# Substitutions in a nanobody designed against FlgN

The target was the flagellar biosynthesis protein FlgN from Marivita.

Target sequence, possibly a single domain: MADDDKLTRVLEVMDARVQLFRSNLASELRLKDELRAQQVAITRQEDTLIACLSERSVQQPATFKARELRLQKLVEDQLRLQPVLARAAIQRTHTQDQLSAALRQKLAIELGIERRDRDKARSSVYSAGDQLLFERNKRR

Starting nanobody (VHH), numbered sequentially: QVQLQESGGGLVQAGGSLRLSCAASGSNISDYRVGWYRQAPGKQREFVAISYRRVKLYAGSVKGRFTISRDNAKNTVYLQMNSLEPEDTAVYYCNVKDVGERYWGQGTQVTVSA

A model of the two together, with the target as the first chain:
């Protein structure tokens, strides 16, 4: 009785952990998409400004300077984004590992409960059969 | 696929000069965006210089002291560093970018003593 309650309680805890890790991973995947979109957007702006600056002989000096400053900022923004992307990737891998471990532990507990329940059913059938044989033998 | 090898780093006194080289192999990089970046201990990697076609861009902290250049015949990118200051101490990395790929070298140490 107390051991059965413990296994059921452990399974409930493991189930909650699995759902937590799944929720975390979903959020981390959304962040990945947002960061990727930022990376793409910065790269497109860099390429556009470089193309414009490559034709500088037809640009006014104030326009050229503004584009140069904007490009410098974009180059710096792209560089700052790289460690953010790296940390996010590490966090996703960590969460995936946690989820995998929790799923393995949950399965192990489920299989243990299934084996115990099968053993109890076998013992109950055995005891009932023995009782019926005993009662039949008395009448006779 | 491009391999990059930096060289030319070393120890130098403040006010001195160094010339870094970045030799590329595997592909001709004459049409690639090239650049130099640096990372001091405990700090994030920062932009130093880039060159693409006629465009050259420098970080404010090095403008007027550093010059990026290329020798396309040698498939090599250079960074001439003049009037070096102790705050220029860092590992310097060469970077090249084509349409779909970025390539980094392993870096060369520059140490500027007071």
């Amino acid at each position: 009785m107390a051991d059965d309650d413990k296994l059921t309680r452990v399974l409930e805890v493991m189930d909650a952990r699995v759902q937590l890790f799944r929720s975390n991973l979903a959020s981390e995947l959304r962040l990945k998409d947002e960061l990727r979109a930022q990376q793409v957007a910065i790269t497109r702006q860099e390429d556009t400004l470089i193309a414009c600056l490559s034709e500088r002989s037809v640009q006014q000096p104030a326009t050229f300077k503004a584009r140069e400053l904007r490009l410098q900022k974009l180059v710096e923004d792209q560089l700052r984004l790289q460690p953010v992307l790296a940390r996010a990737a590490i966090q996703r891998t960590h969460t995936q590992d946690q989820l995998s471990a929790a799923l393995r532990q949950k399965l192990a507990i489920e299989l243990g409960i299934e084996r115990r329940d099968r053993d109890k059913a076998r013992s109950s059938v055995y005891s009932a059969g023995d009782q019926l044989l005993f009662e039949r033998n008395k009448r006779r | 696929q491009v391999q990059l090898q930096e060289s030319g780093g070393g120890l130098v006194q403040a006010g001195g000069s160094l010339r870094l080289s970045c030799a590329a192999s595997g592909s001709n990089i004459s049409d690639y965006r090239v650049g130099w970046y640096r990372q001091a201990p405990g700090k994030q990697r920062e932009f130093v210089a880039i060159s693409y076609r006629r465009v050259k861009l420098y970080a404010g902290s090095v403008k007027g002291r550093f010059t990026i250049s290329r020798d396309n015949a040698k498939n090599t990118v250079y960074l001439q560093m003049n009037s070096l200051e102790p705050e220029d101490t860092a590992v310097y990395y060469c970077n090249v970018k084509d349409v779909g790929e970025r390539y980094w070298g392993q870096g060369t140490q520059v140490t500027v003593s007071a």

All structures and outcomes reflect how a computer model saw the interface, and none was measured experimentally.

## 1. Positions 97 and 102

Changing lysine 97 to arginine and arginine 102 to tyrosine in CDR3 was predicted to be beneficial. Lys97 had formed a salt bridge with target Asp47, whereas arginine's broader charged group paired with both Glu46 and Asp47, and the side chain lay against Thr43. Arg102 had only grazed the target, but Tyr102 hydrogen-bonded to its Gln78 and packed against Gln78 and Gln82. Either gain could have contributed, and the pair became the baseline.

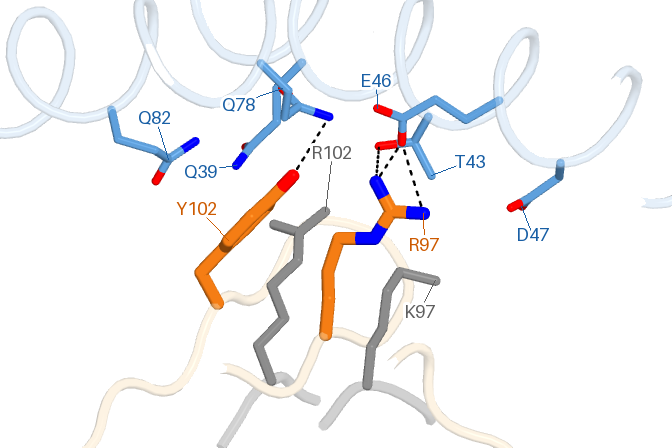
Lysine 97 to arginine and arginine 102 to tyrosine (old side chains gray, new ones orange), with target Gln39, Thr43, Glu46, Asp47, Gln78 and Gln82 in blue. Only one of the repeated predictions is pictured each time, with dashes for its possible hydrogen bonds; the text follows the consensus of the predictions, so the two can differ.

## 2. Positions 52 and 102

Tyrosine 52 to arginine in CDR2, together with tyrosine 102 to lysine, was predicted to be strongly deleterious. The tyrosines had rested on target Ile50 and on Gln78 and Gln82, respectively. Flexible cations may have suited these uncharged surfaces poorly, but the variant could not be placed reliably enough to examine its contacts. The baseline was kept.

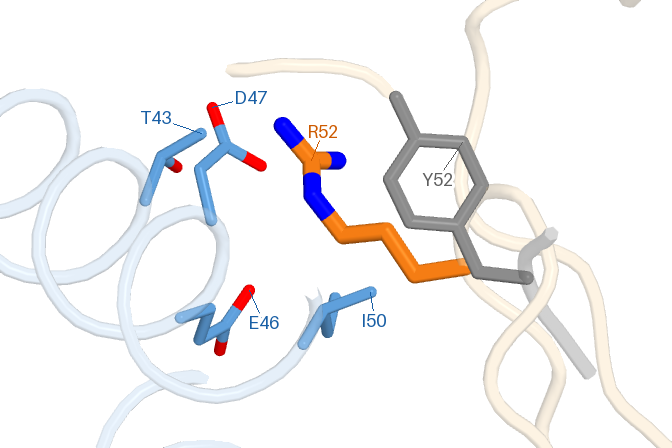
Tyrosine 52 to arginine, with target Thr43, Glu46, Asp47 and Ile50.

## 3. Positions 100 and 101

For glycine 100 to alanine and glutamate 101 to aspartate, both in CDR3, the predicted effect was beneficial. Ala100 preserved glycine's backbone hydrogen bond to target Gln39 and added packing against that residue. Its methyl group may also have restrained the loop. Neither acid at 101 engaged the target consistently, although the substitutions were not tested separately. Both entered the baseline.

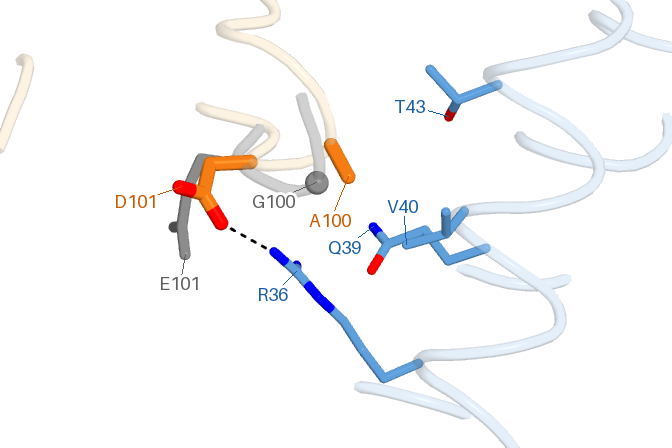
Glycine 100 to alanine and glutamate 101 to aspartate, with target Arg36, Gln39, Val40 and Thr43.

## 4. Positions 55 and 102

Combining valine 55 to glutamate in CDR2 with tyrosine 102 to methionine gave a strongly deleterious prediction. Val55 had covered target Ile50, Leu53 and Ser54, a largely nonpolar patch, while charged Glu55 touched only Ser54. Met102 still lay against target Gln78 but lost the hydrogen bond and the Gln82 contact. The nanobody shifted, and its Tyr52 left target Ile50. The pair was discarded.

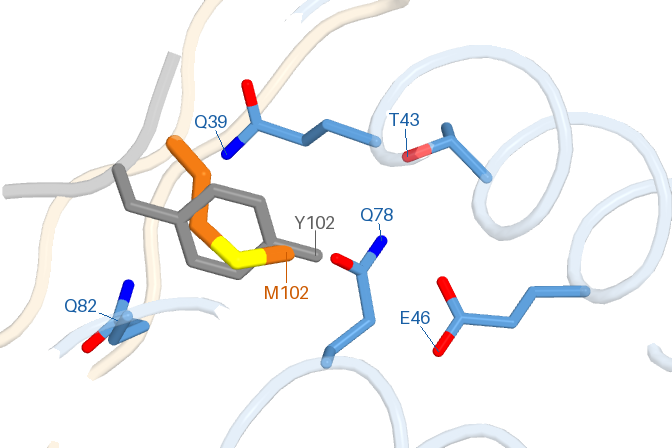
Tyrosine 102 to methionine, with target Gln39, Thr43, Glu46, Gln78 and Gln82.

## 5. Positions 101 and 102

Aspartate 101 to serine with tyrosine 102 to histidine was predicted to be highly deleterious, and the baseline stood. Position 101 remained without a stable partner. His102 merely brushed target Gln39 and Gln82, suggesting that the shorter ring could not reproduce tyrosine's hydrogen bond to Gln78. Binder Arg97 also lost its salt bridge to target Asp47.

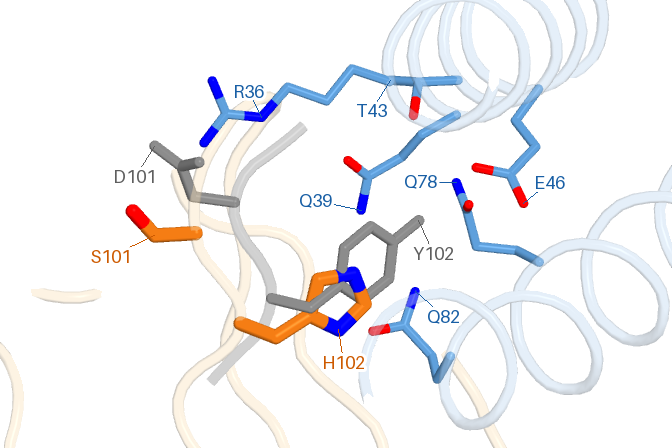
Aspartate 101 to serine and tyrosine 102 to histidine, with target Arg36, Gln39, Thr43, Glu46, Gln78 and Gln82.

## 6. Positions 52 and 101

Tyrosine 52 to glutamine and aspartate 101 to glutamate were together predicted to be neutral. Gln52 maintained the packing on target Ile50, which apparently did not require a ring, and position 101 still had no lasting contact. Binder Arg97 exchanged its salt bridge with target Asp47 for a hydrogen bond to Thr43. The baseline did not change.

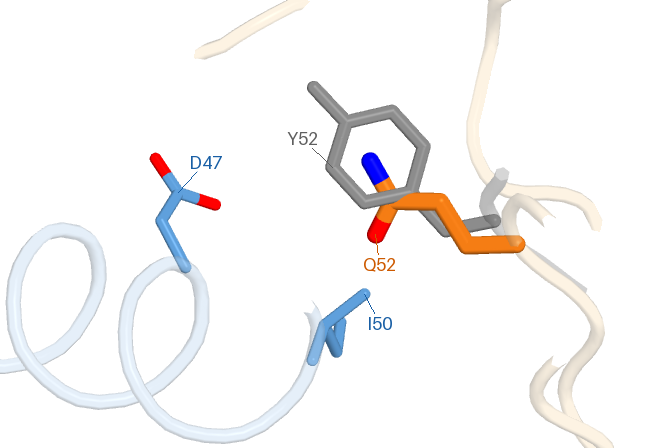
Tyrosine 52 to glutamine, with target Asp47 and Ile50.

## 7. Positions 50 and 54

In CDR2, changing isoleucine 50 to proline and arginine 54 to phenylalanine was predicted to be deleterious. Pro50 packed against target Val75, which isoleucine had scarcely reached. Phe54 rested on target Ser54, but its nonpolar ring could not supply arginine's hydrogen bond to that residue's backbone. This loss, or strain from proline, may have outweighed the added packing. Neither substitution was retained.

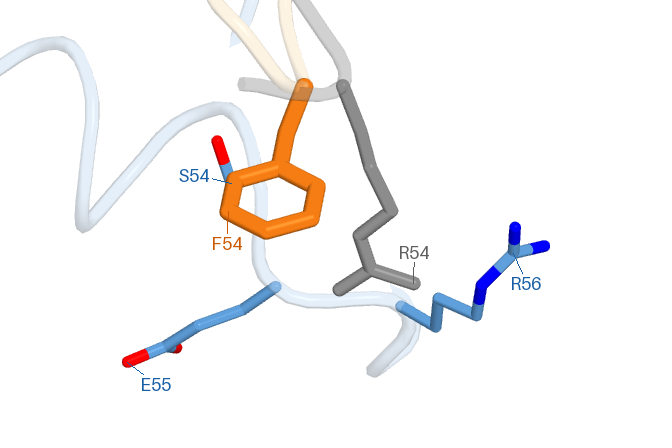
Arginine 54 to phenylalanine, with target Ser54, Glu55 and Arg56.

## 8. Positions 53 and 100

A strongly deleterious outcome was predicted for arginine 53 to leucine in CDR2 with alanine 100 to serine. Leu53 lay against target Ile50 as arginine had. Ser100 lost both the backbone hydrogen bond and the close packing with target Gln39, and binder Arg97 separated from target Asp47. Similar losses were tolerated in other steps, so the contacts did not fully explain the decline. The baseline was kept.

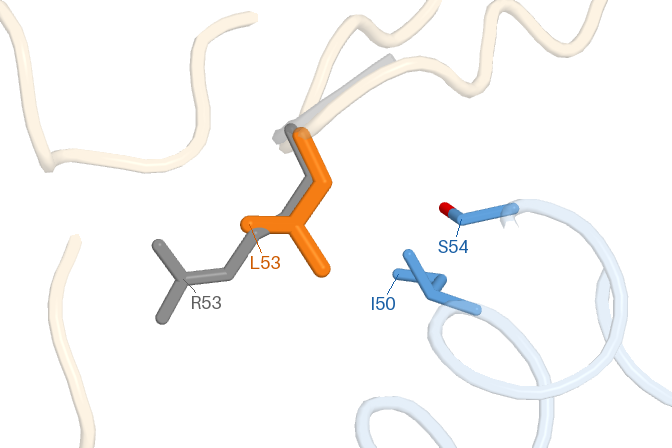
Arginine 53 to leucine, with target Ile50 and Ser54.

## 9. Positions 53 and 102

Arginine 53 to serine, paired with tyrosine 102 to isoleucine, was deleterious in the prediction and was not adopted. The short serine largely withdrew from target Ile50. Ile102 kept the contact with target Gln82 but, lacking a ring and hydroxyl, neither covered nor hydrogen-bonded to Gln78. Binder Ala100 also lost its hydrogen bond to target Gln39.

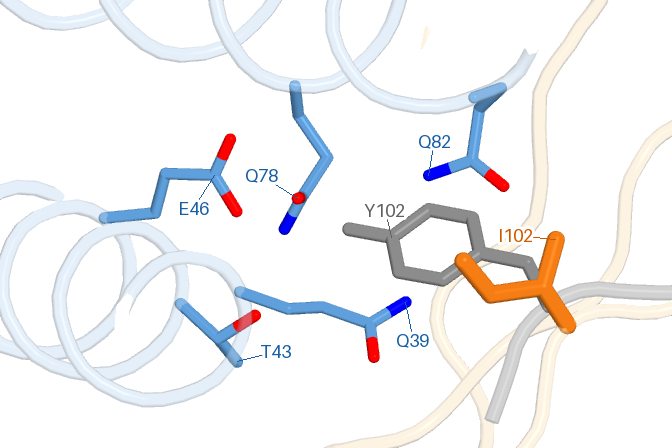
Tyrosine 102 to isoleucine, with target Gln39, Thr43, Glu46, Gln78 and Gln82.

## 10. Positions 52 and 100

The predicted effect of tyrosine 52 to leucine with alanine 100 to methionine was neutral. Nonpolar Leu52 took tyrosine's place on target Ile50. Met100 extended across target Gln39, Val40 and Thr43 but gave up the backbone hydrogen bond to Gln39, so the gain and loss may have cancelled. The baseline remained in place.

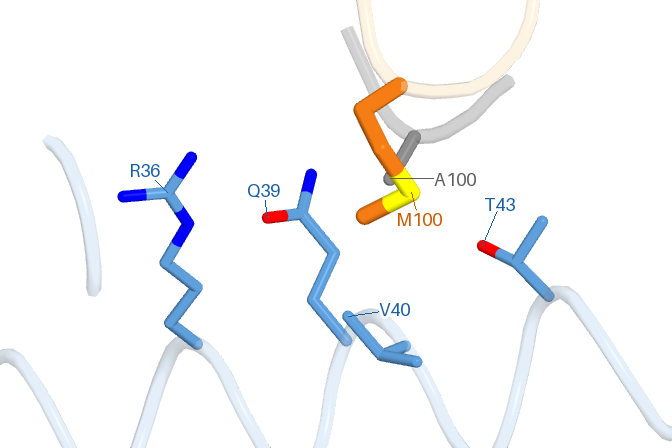
Alanine 100 to methionine, with target Arg36, Gln39, Val40 and Thr43.

## 11. Positions 53 and 101

Arginine 53 to lysine and aspartate 101 to asparagine were jointly predicted to be neutral, leaving the baseline unchanged. Lys53 moved off target Ile50 and only skimmed Ser54, while Asn101 found no steady partner. Binder Arg33 replaced Arg97 in pairing with target Asp47. Binder Ala100 lost its hydrogen bond, possibly offset by new packing of neighboring Val99 on target Val40 and Thr43.

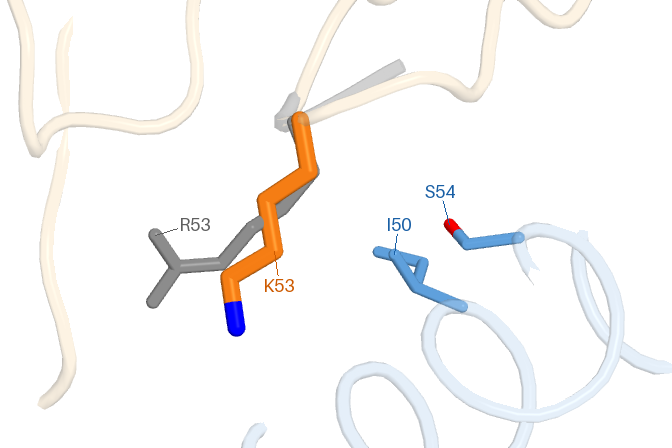
Arginine 53 to lysine, with target Ile50 and Ser54.

## 12. Positions 54 and 102

Changing arginine 54 to lysine and tyrosine 102 to histidine was predicted to be strongly deleterious. Lys54 preserved the charge but not the hydrogen bond to the backbone of target Ser54. His102 packed on target Gln78 this time, yet did not hydrogen-bond to it or cover Gln82. Two conservative substitutions had thus each removed a hydrogen bond, which probably accounted for the result. Both were dropped.

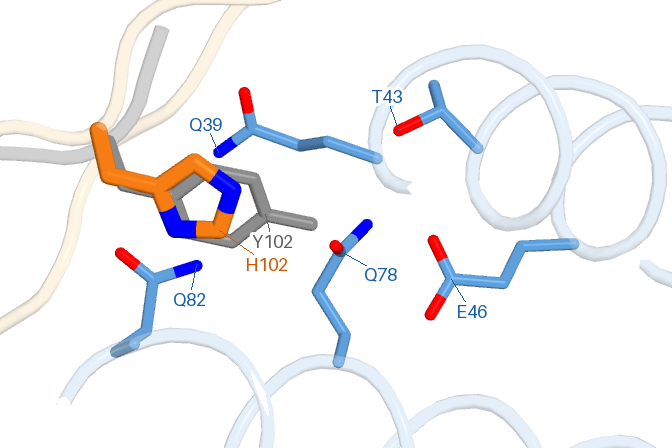
Tyrosine 102 to histidine, with target Gln39, Thr43, Glu46, Gln78 and Gln82.

## 13. Positions 52 and 55

Tyrosine 52 to valine with valine 55 to alanine produced a markedly deleterious prediction. Val52 still met target Ile50, but Ala55 lost Ile50 and Leu53 and hardly reached Ser54, probably leaving that patch underfilled. The nanobody moved, breaking contacts from its Arg33, Leu57 and Ala100 to target Glu46, Gln72 and Gln39, respectively. The baseline was retained.

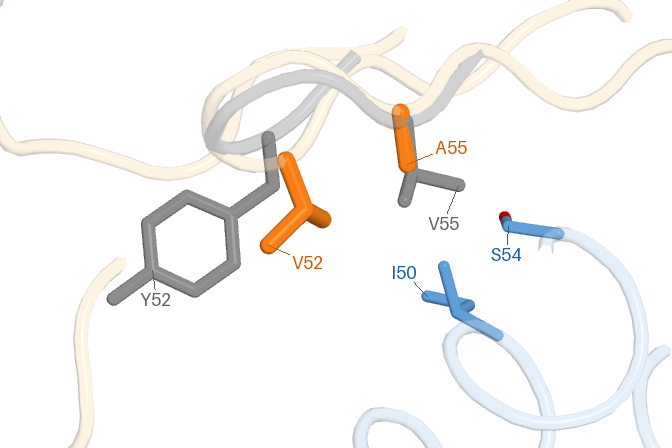
Tyrosine 52 to valine and valine 55 to alanine, with the old binder laid onto the new pose beside target Ile50 and Ser54.

## 14. Positions 57 and 97

Leucine 57 to tyrosine in CDR2, combined with arginine 97 to histidine, was predicted to be strongly deleterious. Leu57 had packed on target Leu71 and Gln72, whereas the ring lay against Glu68 and Leu71, and binder Val55 lost target Leu53. His97, shorter and mostly uncharged, formed neither salt bridge with target Glu46 or Asp47, a likely part of the cost. The pair was set aside.

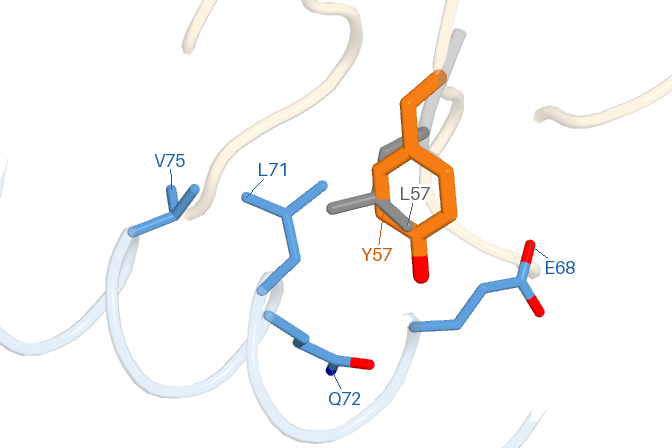
Leucine 57 to tyrosine, with target Glu68, Leu71, Gln72 and Val75.

## 15. Positions 52 and 57

For tyrosine 52 to asparagine with leucine 57 to phenylalanine, the prediction was strongly deleterious. Short, polar Asn52 made little contact with target Ile50. Phe57 traded target Gln72 for Glu68 while keeping Leu71, as Tyr57 had. A ring may have fitted poorly here, although neither aromatic residue was tested alone. The baseline stood.

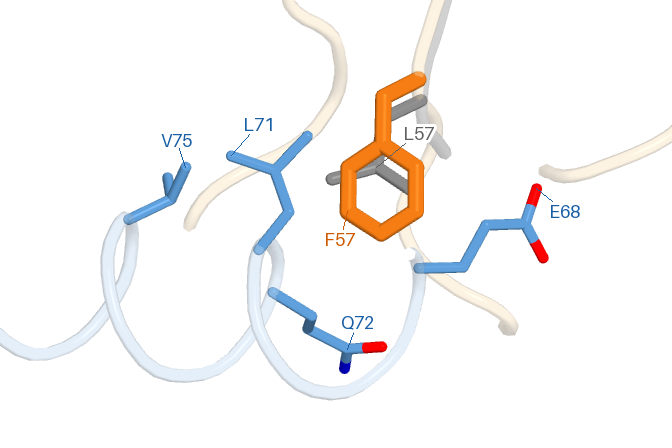
Leucine 57 to phenylalanine, with target Glu68, Leu71, Gln72 and Val75.

## 16. Positions 32 and 55

Tyrosine 32 to leucine in CDR1, together with valine 55 to tyrosine, was predicted to be beneficial. Position 32 had no persistent target contact before or after. Tyr55 kept valine's packing on target Ile50 and Leu53, exchanged Ser54 for Leu71, and hydrogen-bonded to Glu68. A large ring with a polar tip plausibly suited this nonpolar patch bordered by an acid, though a contribution from Leu32 could not be excluded. Both substitutions were carried forward.

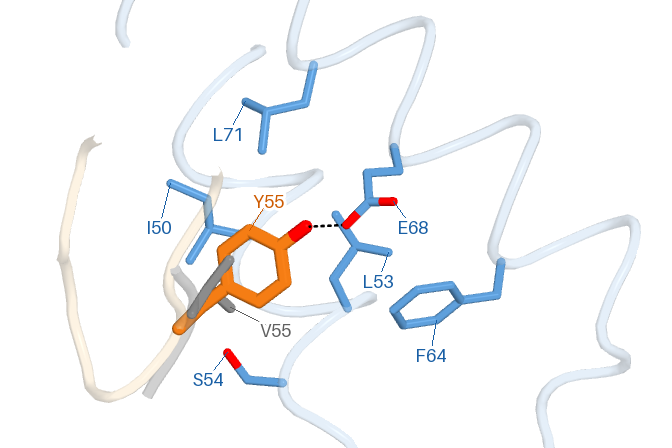
Valine 55 to tyrosine, with target Ile50, Leu53, Ser54, Phe64, Glu68 and Leu71.

## The resulting design and the target's preferences

The best design combined the substitutions of steps 1, 3 and 16. It was predicted to be far better than the start, with moderate confidence in its interface.

Final nanobody: QVQLQESGGGLVQAGGSLRLSCAASGSNISDLRVGWYRQAPGKQREFVAISYRRYKLYAGSVKGRFTISRDNAKNTVYLQMNSLEPEDTAVYYCNVRDVADYYWGQGTQVTVSA

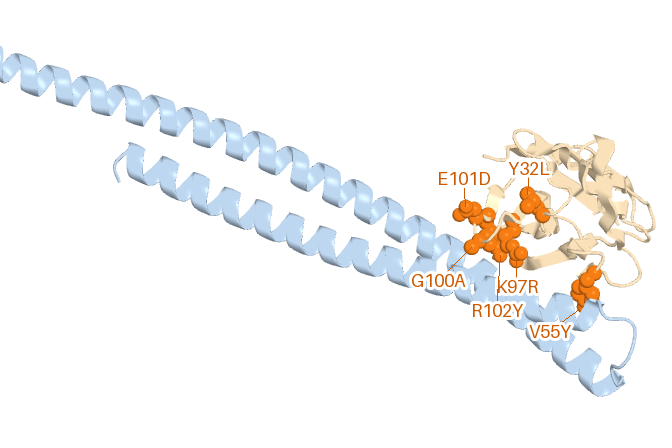
The final complex, with the target pale blue, the binder pale orange and side chains that differ from the start as orange spheres.

On this helical surface, the predictions favored long cationic side chains facing target Glu46 and Asp47, supplied by binder Arg97 with Arg33 also meeting Glu46. They favored tyrosine, which both packs and hydrogen-bonds, at binder 102 against target Gln78 and Gln82, and at binder 55 across target Ile50, Leu53, Leu71 and Glu68. Binder Ala100 suited target Gln39 and Val40, and Leu57 suited target Leu71 and Gln72. Binder position 52 tolerated tyrosine, leucine or glutamine on target Ile50. Binder Asp101 paired with target Arg36 in the final model, although that position had earlier lacked a steady partner. Framework residues Tyr37, Arg45, Phe47 and Trp104 completed the interface around target Val75 and Leu79.

The predictions disfavored every tested replacement of binder Tyr102 or Arg54, alanine or glutamate at 55, rings at 57, histidine at 97, serine at 100, and arginine, valine or asparagine at 52. Because substitutions were always made in pairs, these preferences remained inferences, best supported at position 102.